User: The target is a bacterial VRR-NUC domain-containing protein: MKESEIQAQIRDYLRWTGWFVVKIHQSLGSYRGIADLYALRDGQHVWIEVKRPDGRQSEYQKRFQRDIEKHGGTYILARSVADVEHLAGEKQLQLDRR

The starting binder is this nanobody: EVQLQASGGGFVQPGGSLRLSCAASGATISEYDSGWFRQAPGKEREFVSAISNRVNAFHYYADSVKGRFTISRDNSKNTVYLQMNSLRAEDTATYYCAWLEYDDDDTFYFYWGQGTQVTVSS

Modelled complex:
Amino acid sequence: MKESEIQAQIRDYLRWTGWFVVKIHQSLGSYRGIADLYALRDGQHVWIEVKRPDGRQSEYQKRFQRDIEKHGGTYILARSVADVEHLAGEKQLQLDRR
Amino acid sequence: EVQLQASGGGFVQPGGSLRLSCAASGATISEYDSGWFRQAPGKEREFVSAISNRVNAFHYYADSVKGRFTISRDNSKNTVYLQMNSLRAEDTATYYCAWLEYDDDDTFYFYWGQGTQVTVSS
Repeated sequence: MKESEIQAQIRDYLRWTGWFVVKIHQSLGSYRGIADLYALRDGQHVWIEVKRPDGRQSEYQKRFQRDIEKHGGTYILARSVADVEHLAGEKQLQLDRR
Repeated sequence: EVQLQASGGGFVQPGGSLRLSCAASGATISEYDSGWFRQAPGKEREFVSAISNRVNAFHYYADSVKGRFTISRDNSKNTVYLQMNSLRAEDTATYYCAWLEYDDDDTFYFYWGQGTQVTVSS
């Protein structure tokens, strides 16, 4: 399965479970090694790096993870939806389009 | 106008089974991600299950129902189903079907149907 398909499944799961999810597009000027996704729910935030089962973090990605965790942040290296299923938790969803 | 109608709830003993249905009108359900949520009295509404309309229909489940509940859809009937097996008292709730729509700026919205009551009791 392509990494992009794994990422899409993770984004969908997080959205269904109440997370505000931002896909990080890397370009010139982006922080080196920044994760693929940022998710926020009720003041809880998580950075998510998506990899195929056989994929490895780059050295820049490992540094980003260490910096996030050093400052008290949450970072997940996810290879499937299973790696983020624990983020579901009980949640009130109040979304409306008028 | 898009409308969702959930049905199939009822009273059942622990260990029993029910199948919920969510019929849509005014929209084609295969063009949207669809899902089920539930709300017990005094609790917040929680995610139960969803089915994706993306490349492959991926099935999502909350940990509390995984292995017991199965989501499916029948595009010819414009209907999503939730098969609930091995029901427990803690599954007692009003069950709502919903779907997910994106707008142009990556904001997403849930649309909700009317709920159907599931009561699991001796």

How does it sit on the target?

Advisor: Every structure and binding outcome here comes from prediction, not measurement. Numbering runs sequentially along each chain.

Binder D33, F37, F47, A50, L100 and F110 surround the target's helical W16. Binder R54 and K66 form salt bridges with target D12 and E85, respectively, while binder Y60 and Y102 hydrogen-bond to D12.

User: What is your verdict on G35->R, R54->Q and F108->I in the binder?

Advisor: Unfavourable; predicted binding goes down. Originally, binder G35 grazes target W16, R54 pairs with target D12, and F108 rests on target R15. The mutant has no reliable pose, so crowding by the new arginine is only a guess.

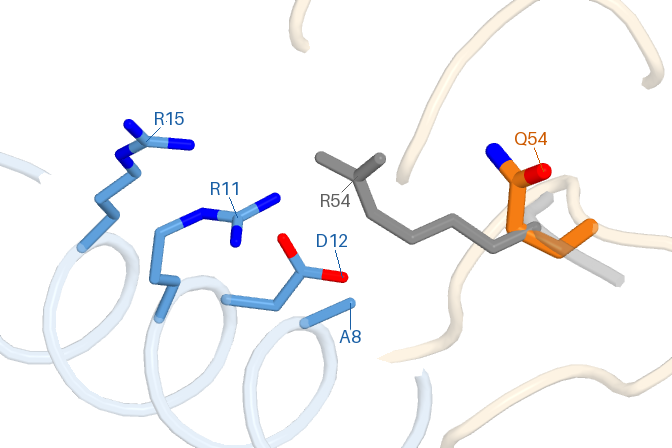
R54->Q is overlaid on the earlier pose near target A8, R11, D12 and R15, with the old side chain gray, the new orange and the target blue. Throughout, dashed lines are the polar contacts of just the one model drawn; some don't hold up in repeat predictions, and the text doesn't count them.

User: Is D106->V a gain or a loss?

Advisor: A predicted gain, making it the current lead. Neither residue at this CDR3 position holds a steady target contact, so the contacts leave the improvement unexplained.

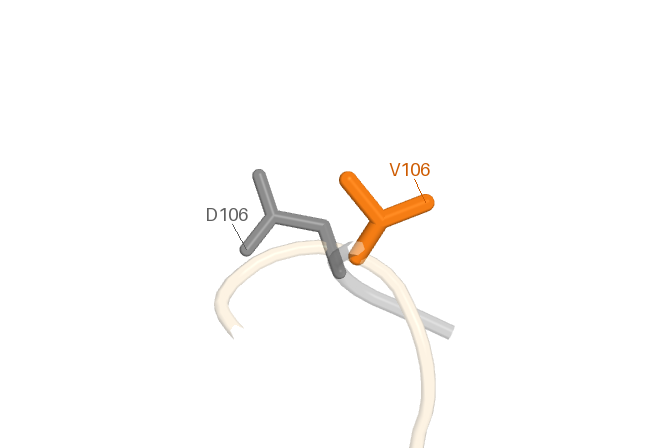
D106->V is shown with no target residue close enough to draw.

User: Would you keep or drop D33->V, F58->Y and L100->M?

Advisor: Keep them; modelled binding improves. Binder V33 retains target W16 and packs against target D12, plausibly relieving repulsion between two aspartates. M100 reaches target R15 as well as W16, and Y58 preserves contact with target Q9 and V81. No single mutation can take the credit.

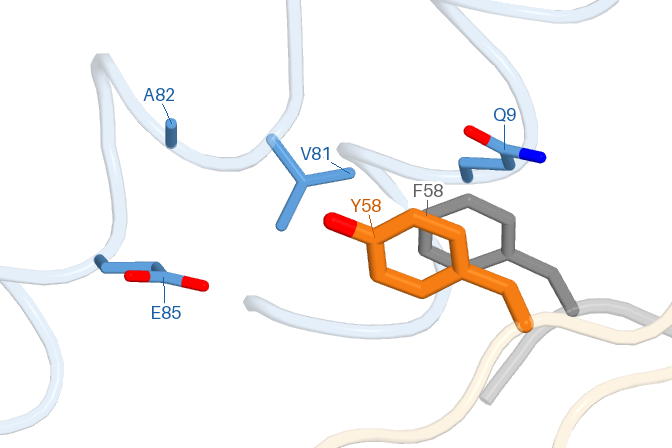
F58->Y appears with target Q9, V81, A82 and E85.

User: How do you judge A57->E, Y102->S and F108->Y?

Advisor: Neutral; predicted binding is flat, so the current lead stays. Binder Y108 adds a hydrogen bond to target W19's backbone, S102 gives up tyrosine's packing on target D12, and position 57 stays unengaged. These effects may cancel.

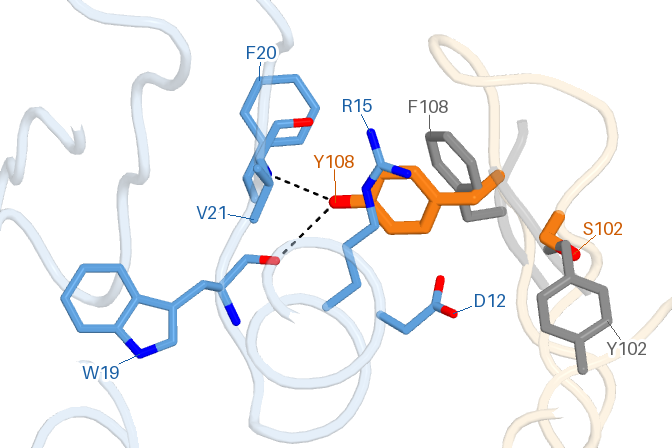
F108->Y and Y102->S appear with target D12, R15, W19, F20 and V21.

User: Do N53->P and R54->A amount to a gain or a loss?

Advisor: A predicted loss. Position 53 has no stable contact either way, but alanine abandons arginine's packing on target A8 and salt bridge to target D12. Binder S52 also loses its bond to D12, so CDR2 may be less well anchored.

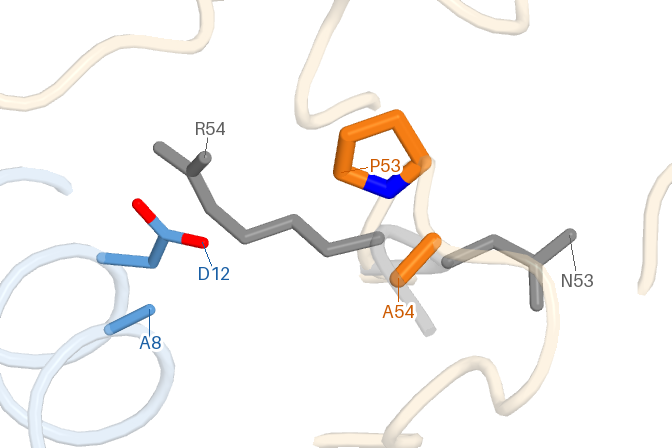
R54->A and N53->P are shown with target A8 and D12.

User: Keep or drop M100->Y with F110->V?

Advisor: Drop them; computed binding suffers badly. Binder M100 and F110 both flank target W16, and the mutant cannot be placed with confidence. Enlarging one side chain while shrinking the other may spoil that pocket.

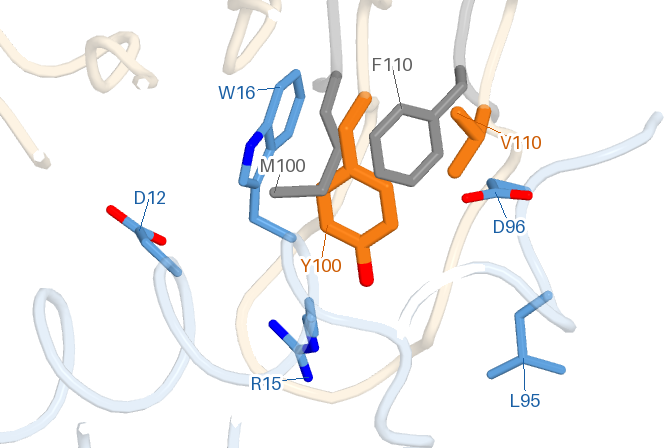
F110->V and M100->Y appear with target D12, R15, W16, L95 and D96.

User: What verdict does N53->P with Y102->S get?

Advisor: Favourable; predicted binding rises, and this becomes the current lead. Where tyrosine leans on target D12, the small S102 hydrogen-bonds to both target R11 and D12. Binder D104 gains a salt bridge to target K23 and D105 a hydrogen bond to target H25, though binder R54 loses its salt bridge. P53 only brushes D12. Both mutations appear in earlier rejected mutants, so context seems to matter.

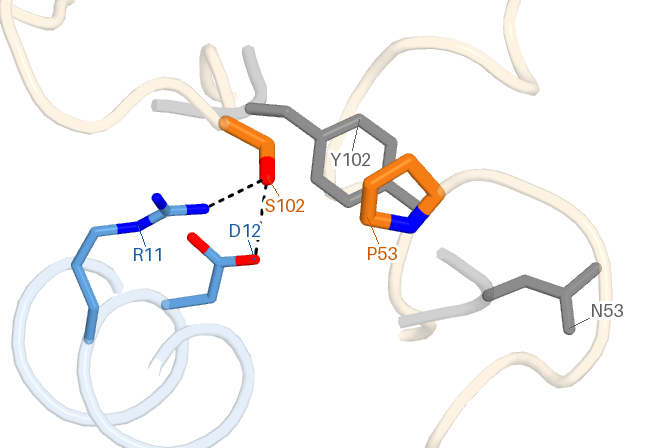
Y102->S and N53->P are drawn with target R11 and D12.

User: Gain or loss for E31->D, A57->E and F108->Y?

Advisor: A modelled gain, and all three carry forward. Binder Y108 stays against target R15 and bonds to target W19's backbone. D31 remains unengaged and E57 skims target Q9, but neighbouring binder N56 now hydrogen-bonds to Q9 and target E5's backbone. The benefit may be partly indirect.

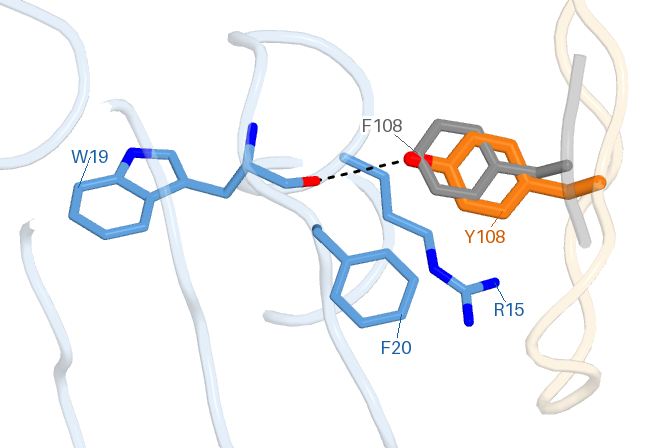
F108->Y appears with target R15, W19 and F20.

User: Would you keep P53->E with D104->Y?

Advisor: No; expected binding suffers greatly. Tyrosine forfeits binder D104's salt bridges to target R11 and K23, a basic patch suited to an acid. E53 makes no lasting contact, and binder N56 loses its hold, so both loops may contribute.

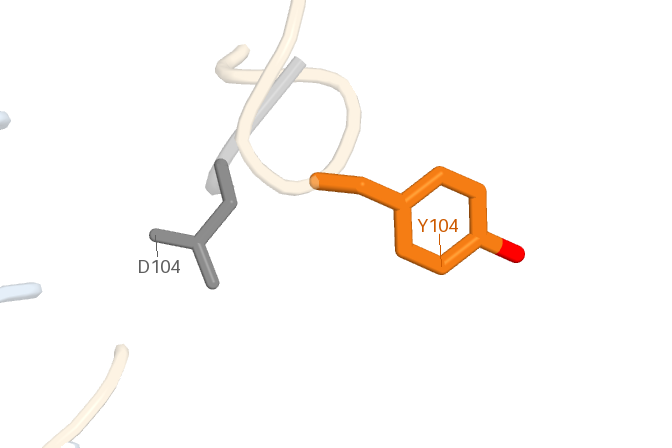
D104->Y is shown with the old binder overlaid on the new pose and no target residue within drawing range.

User: Your verdict on N56->R?

Advisor: Unfavourable; computed binding falls. Arginine gains a salt bridge to target D12, but loses the bond to target E5's backbone and approaches the target's positive R11. Compact, neutral asparagine apparently fits better.

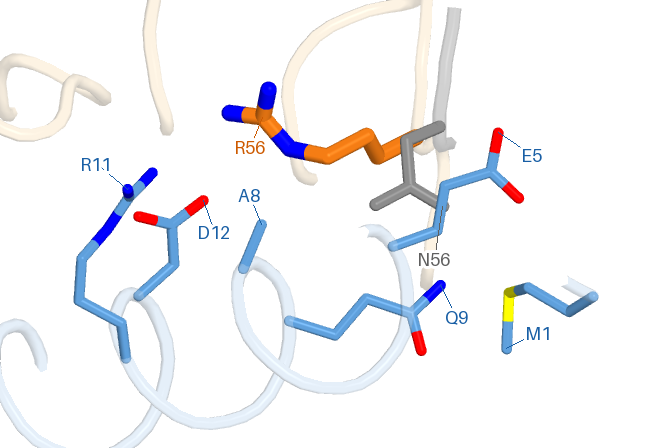
N56->R appears with target M1, E5, A8, Q9, R11 and D12.

User: Is D103->G with F110->L a gain or a loss?

Advisor: A predicted gain, and now the current lead. Binder L110 still packs against target W16, and G103 keeps a backbone bond to target R15 while losing that to R11. Binder D105 picks up a hydrogen bond to target H25, though D104 loses its salt bridge to target K23. Glycine's flexibility may help CDR3 settle, but its effect is not isolated.

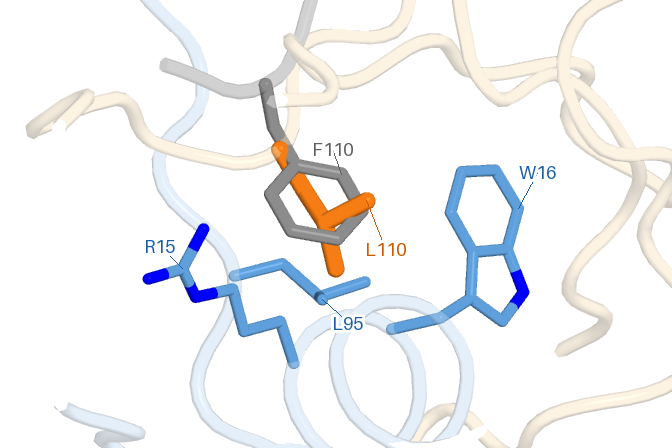
F110->L is shown in overlay with target R15, W16 and L95.

User: Keep or drop D104->T, D105->Y and Y109->H?

Advisor: Drop them; modelled binding weakens. Binder T104 lacks the salt bridge to target R11, Y105 loses the hydrogen bond to target H25, and position 109 stays unengaged. The aspartates probably suit this patch better.

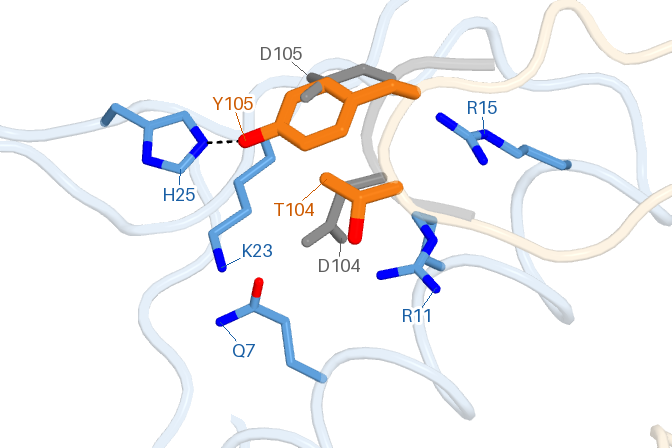
D104->T and D105->Y appear with target Q7, R11, R15, K23 and H25.

User: How do you rate S34->I with S102->A?

Advisor: Very unfavourable; predicted binding drops sharply. Position 34 only grazes target W16 either way. Alanine lacks serine's hydroxyl and loses the bonds to target R11 and D12, a likely cause, though isoleucine may contribute.

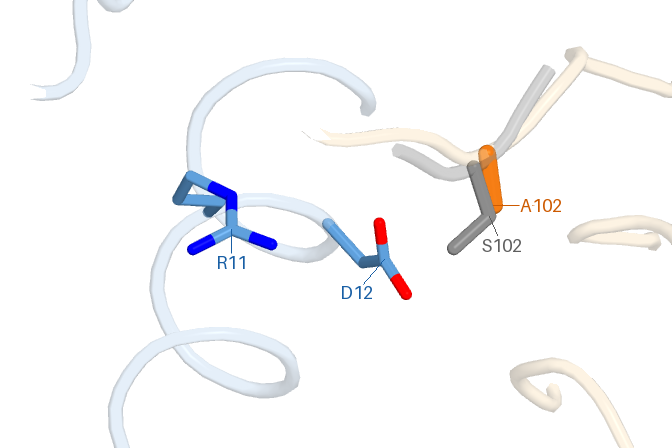
S102->A is drawn with target R11 and D12.

User: Gain or loss for A98->S with S102->R?

Advisor: A large computed loss. Binder R102 trades hydrogen bonds to target R11 and D12 for a salt bridge to D12, while S98 loosens alanine's contact with target W16. Bulk at one site or polarity at the other could be responsible.

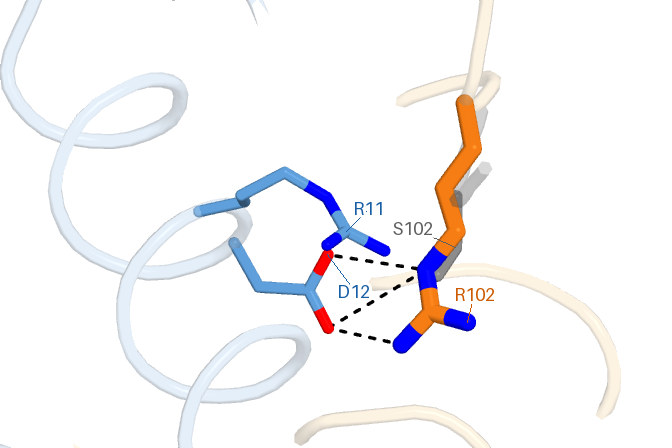
S102->R appears with target R11 and D12.

User: Would you keep Y58->L, A98->S and G103->S?

Advisor: No; predicted binding suffers heavily. Binder L58 still meets target Q9 and V81, S98 still meets target W16, and S103 adds a backbone bond to target R11, so local contacts explain little. Binder N56's lost bond to target E5 and Y60's lost packing on target Q9 may matter.

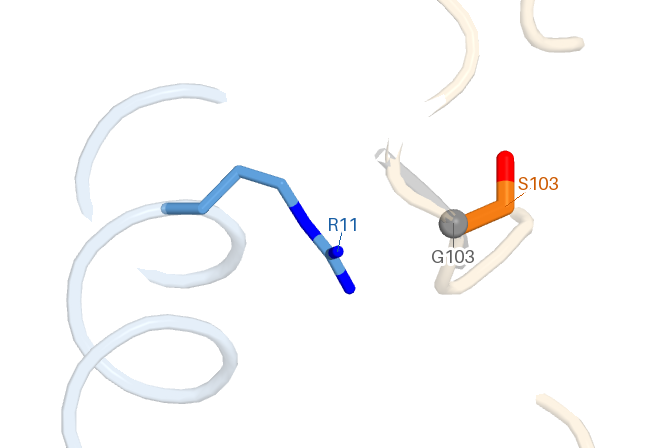
G103->S is shown with target R11.

User: What is the verdict on S102->Q?

Advisor: Unfavourable; modelled binding declines. Glutamine bonds to target D12 and R15 instead of R11 and D12, and binder D104 loses its backbone bond to R15 and packing on target K23. The longer side chain seems to displace the loop.

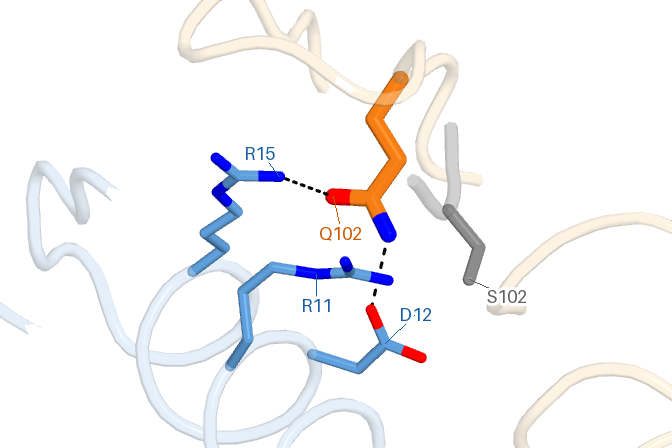
S102->Q is shown in overlay with target R11, D12 and R15.

User: Is G103->D with V106->G a gain or a loss?

Advisor: A large predicted loss. Binder D103 loses glycine's backbone bond to target R15, G106 makes only glancing contacts, as valine does, and binder S102 releases target R11. Earlier leads accommodate D103, so the combination may be reshaping CDR3.

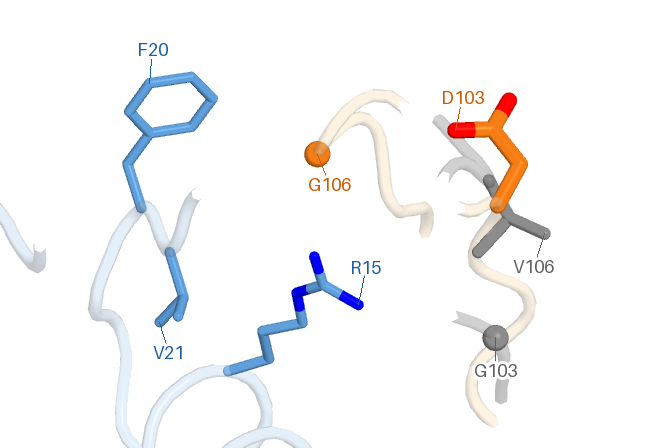
G103->D and V106->G are shown in overlay with target R15, F20 and V21.

User: Which design comes out best?

Advisor: The current lead, last changed by D103->G and F110->L: EVQLQASGGGFVQPGGSLRLSCAASGATISDYVSGWFRQAPGKEREFVSAISPRVNEYHYYADSVKGRFTISRDNSKNTVYLQMNSLRAEDTATYYCAWMESGDDVTYYLYWGQGTQVTVSS

It also carries E31->D, D33->V, N53->P, A57->E, F58->Y, L100->M, Y102->S, D106->V and F108->Y. Its interface is confidently modelled, and it is predicted to bind far better than the start.

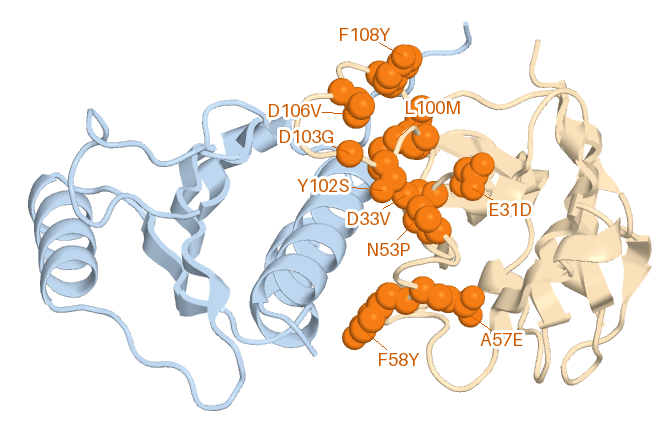
The final complex shows the target in pale blue, the binder in pale orange and side chains that differ from the start as orange spheres.

User: What does this target want from a binder?

Advisor: The predictions favour a nonpolar pocket around target W16, built from binder V33, F37, F47, A50, A98, M100 and L110. Beside it, they favour a small hydroxyl at binder 102 bridging target R11 and D12, a flexible G103 whose backbone meets target R15, and aspartates at 104 and 105 facing target R11, K23 and H25. Binder N56 supplies neutral hydrogen bonds to target E5 and Q9, aromatic Y58 and Y60 cover target Q9 and V81, and K66 pairs with target E85.

Single mutations argue against arginine at binder 56, glutamine at 102 and aspartate at 106. Less directly, combined mutants suggest avoiding an acid at 33, extra bulk or polarity around target W16, and removal of the binder's acids at 104 and 105.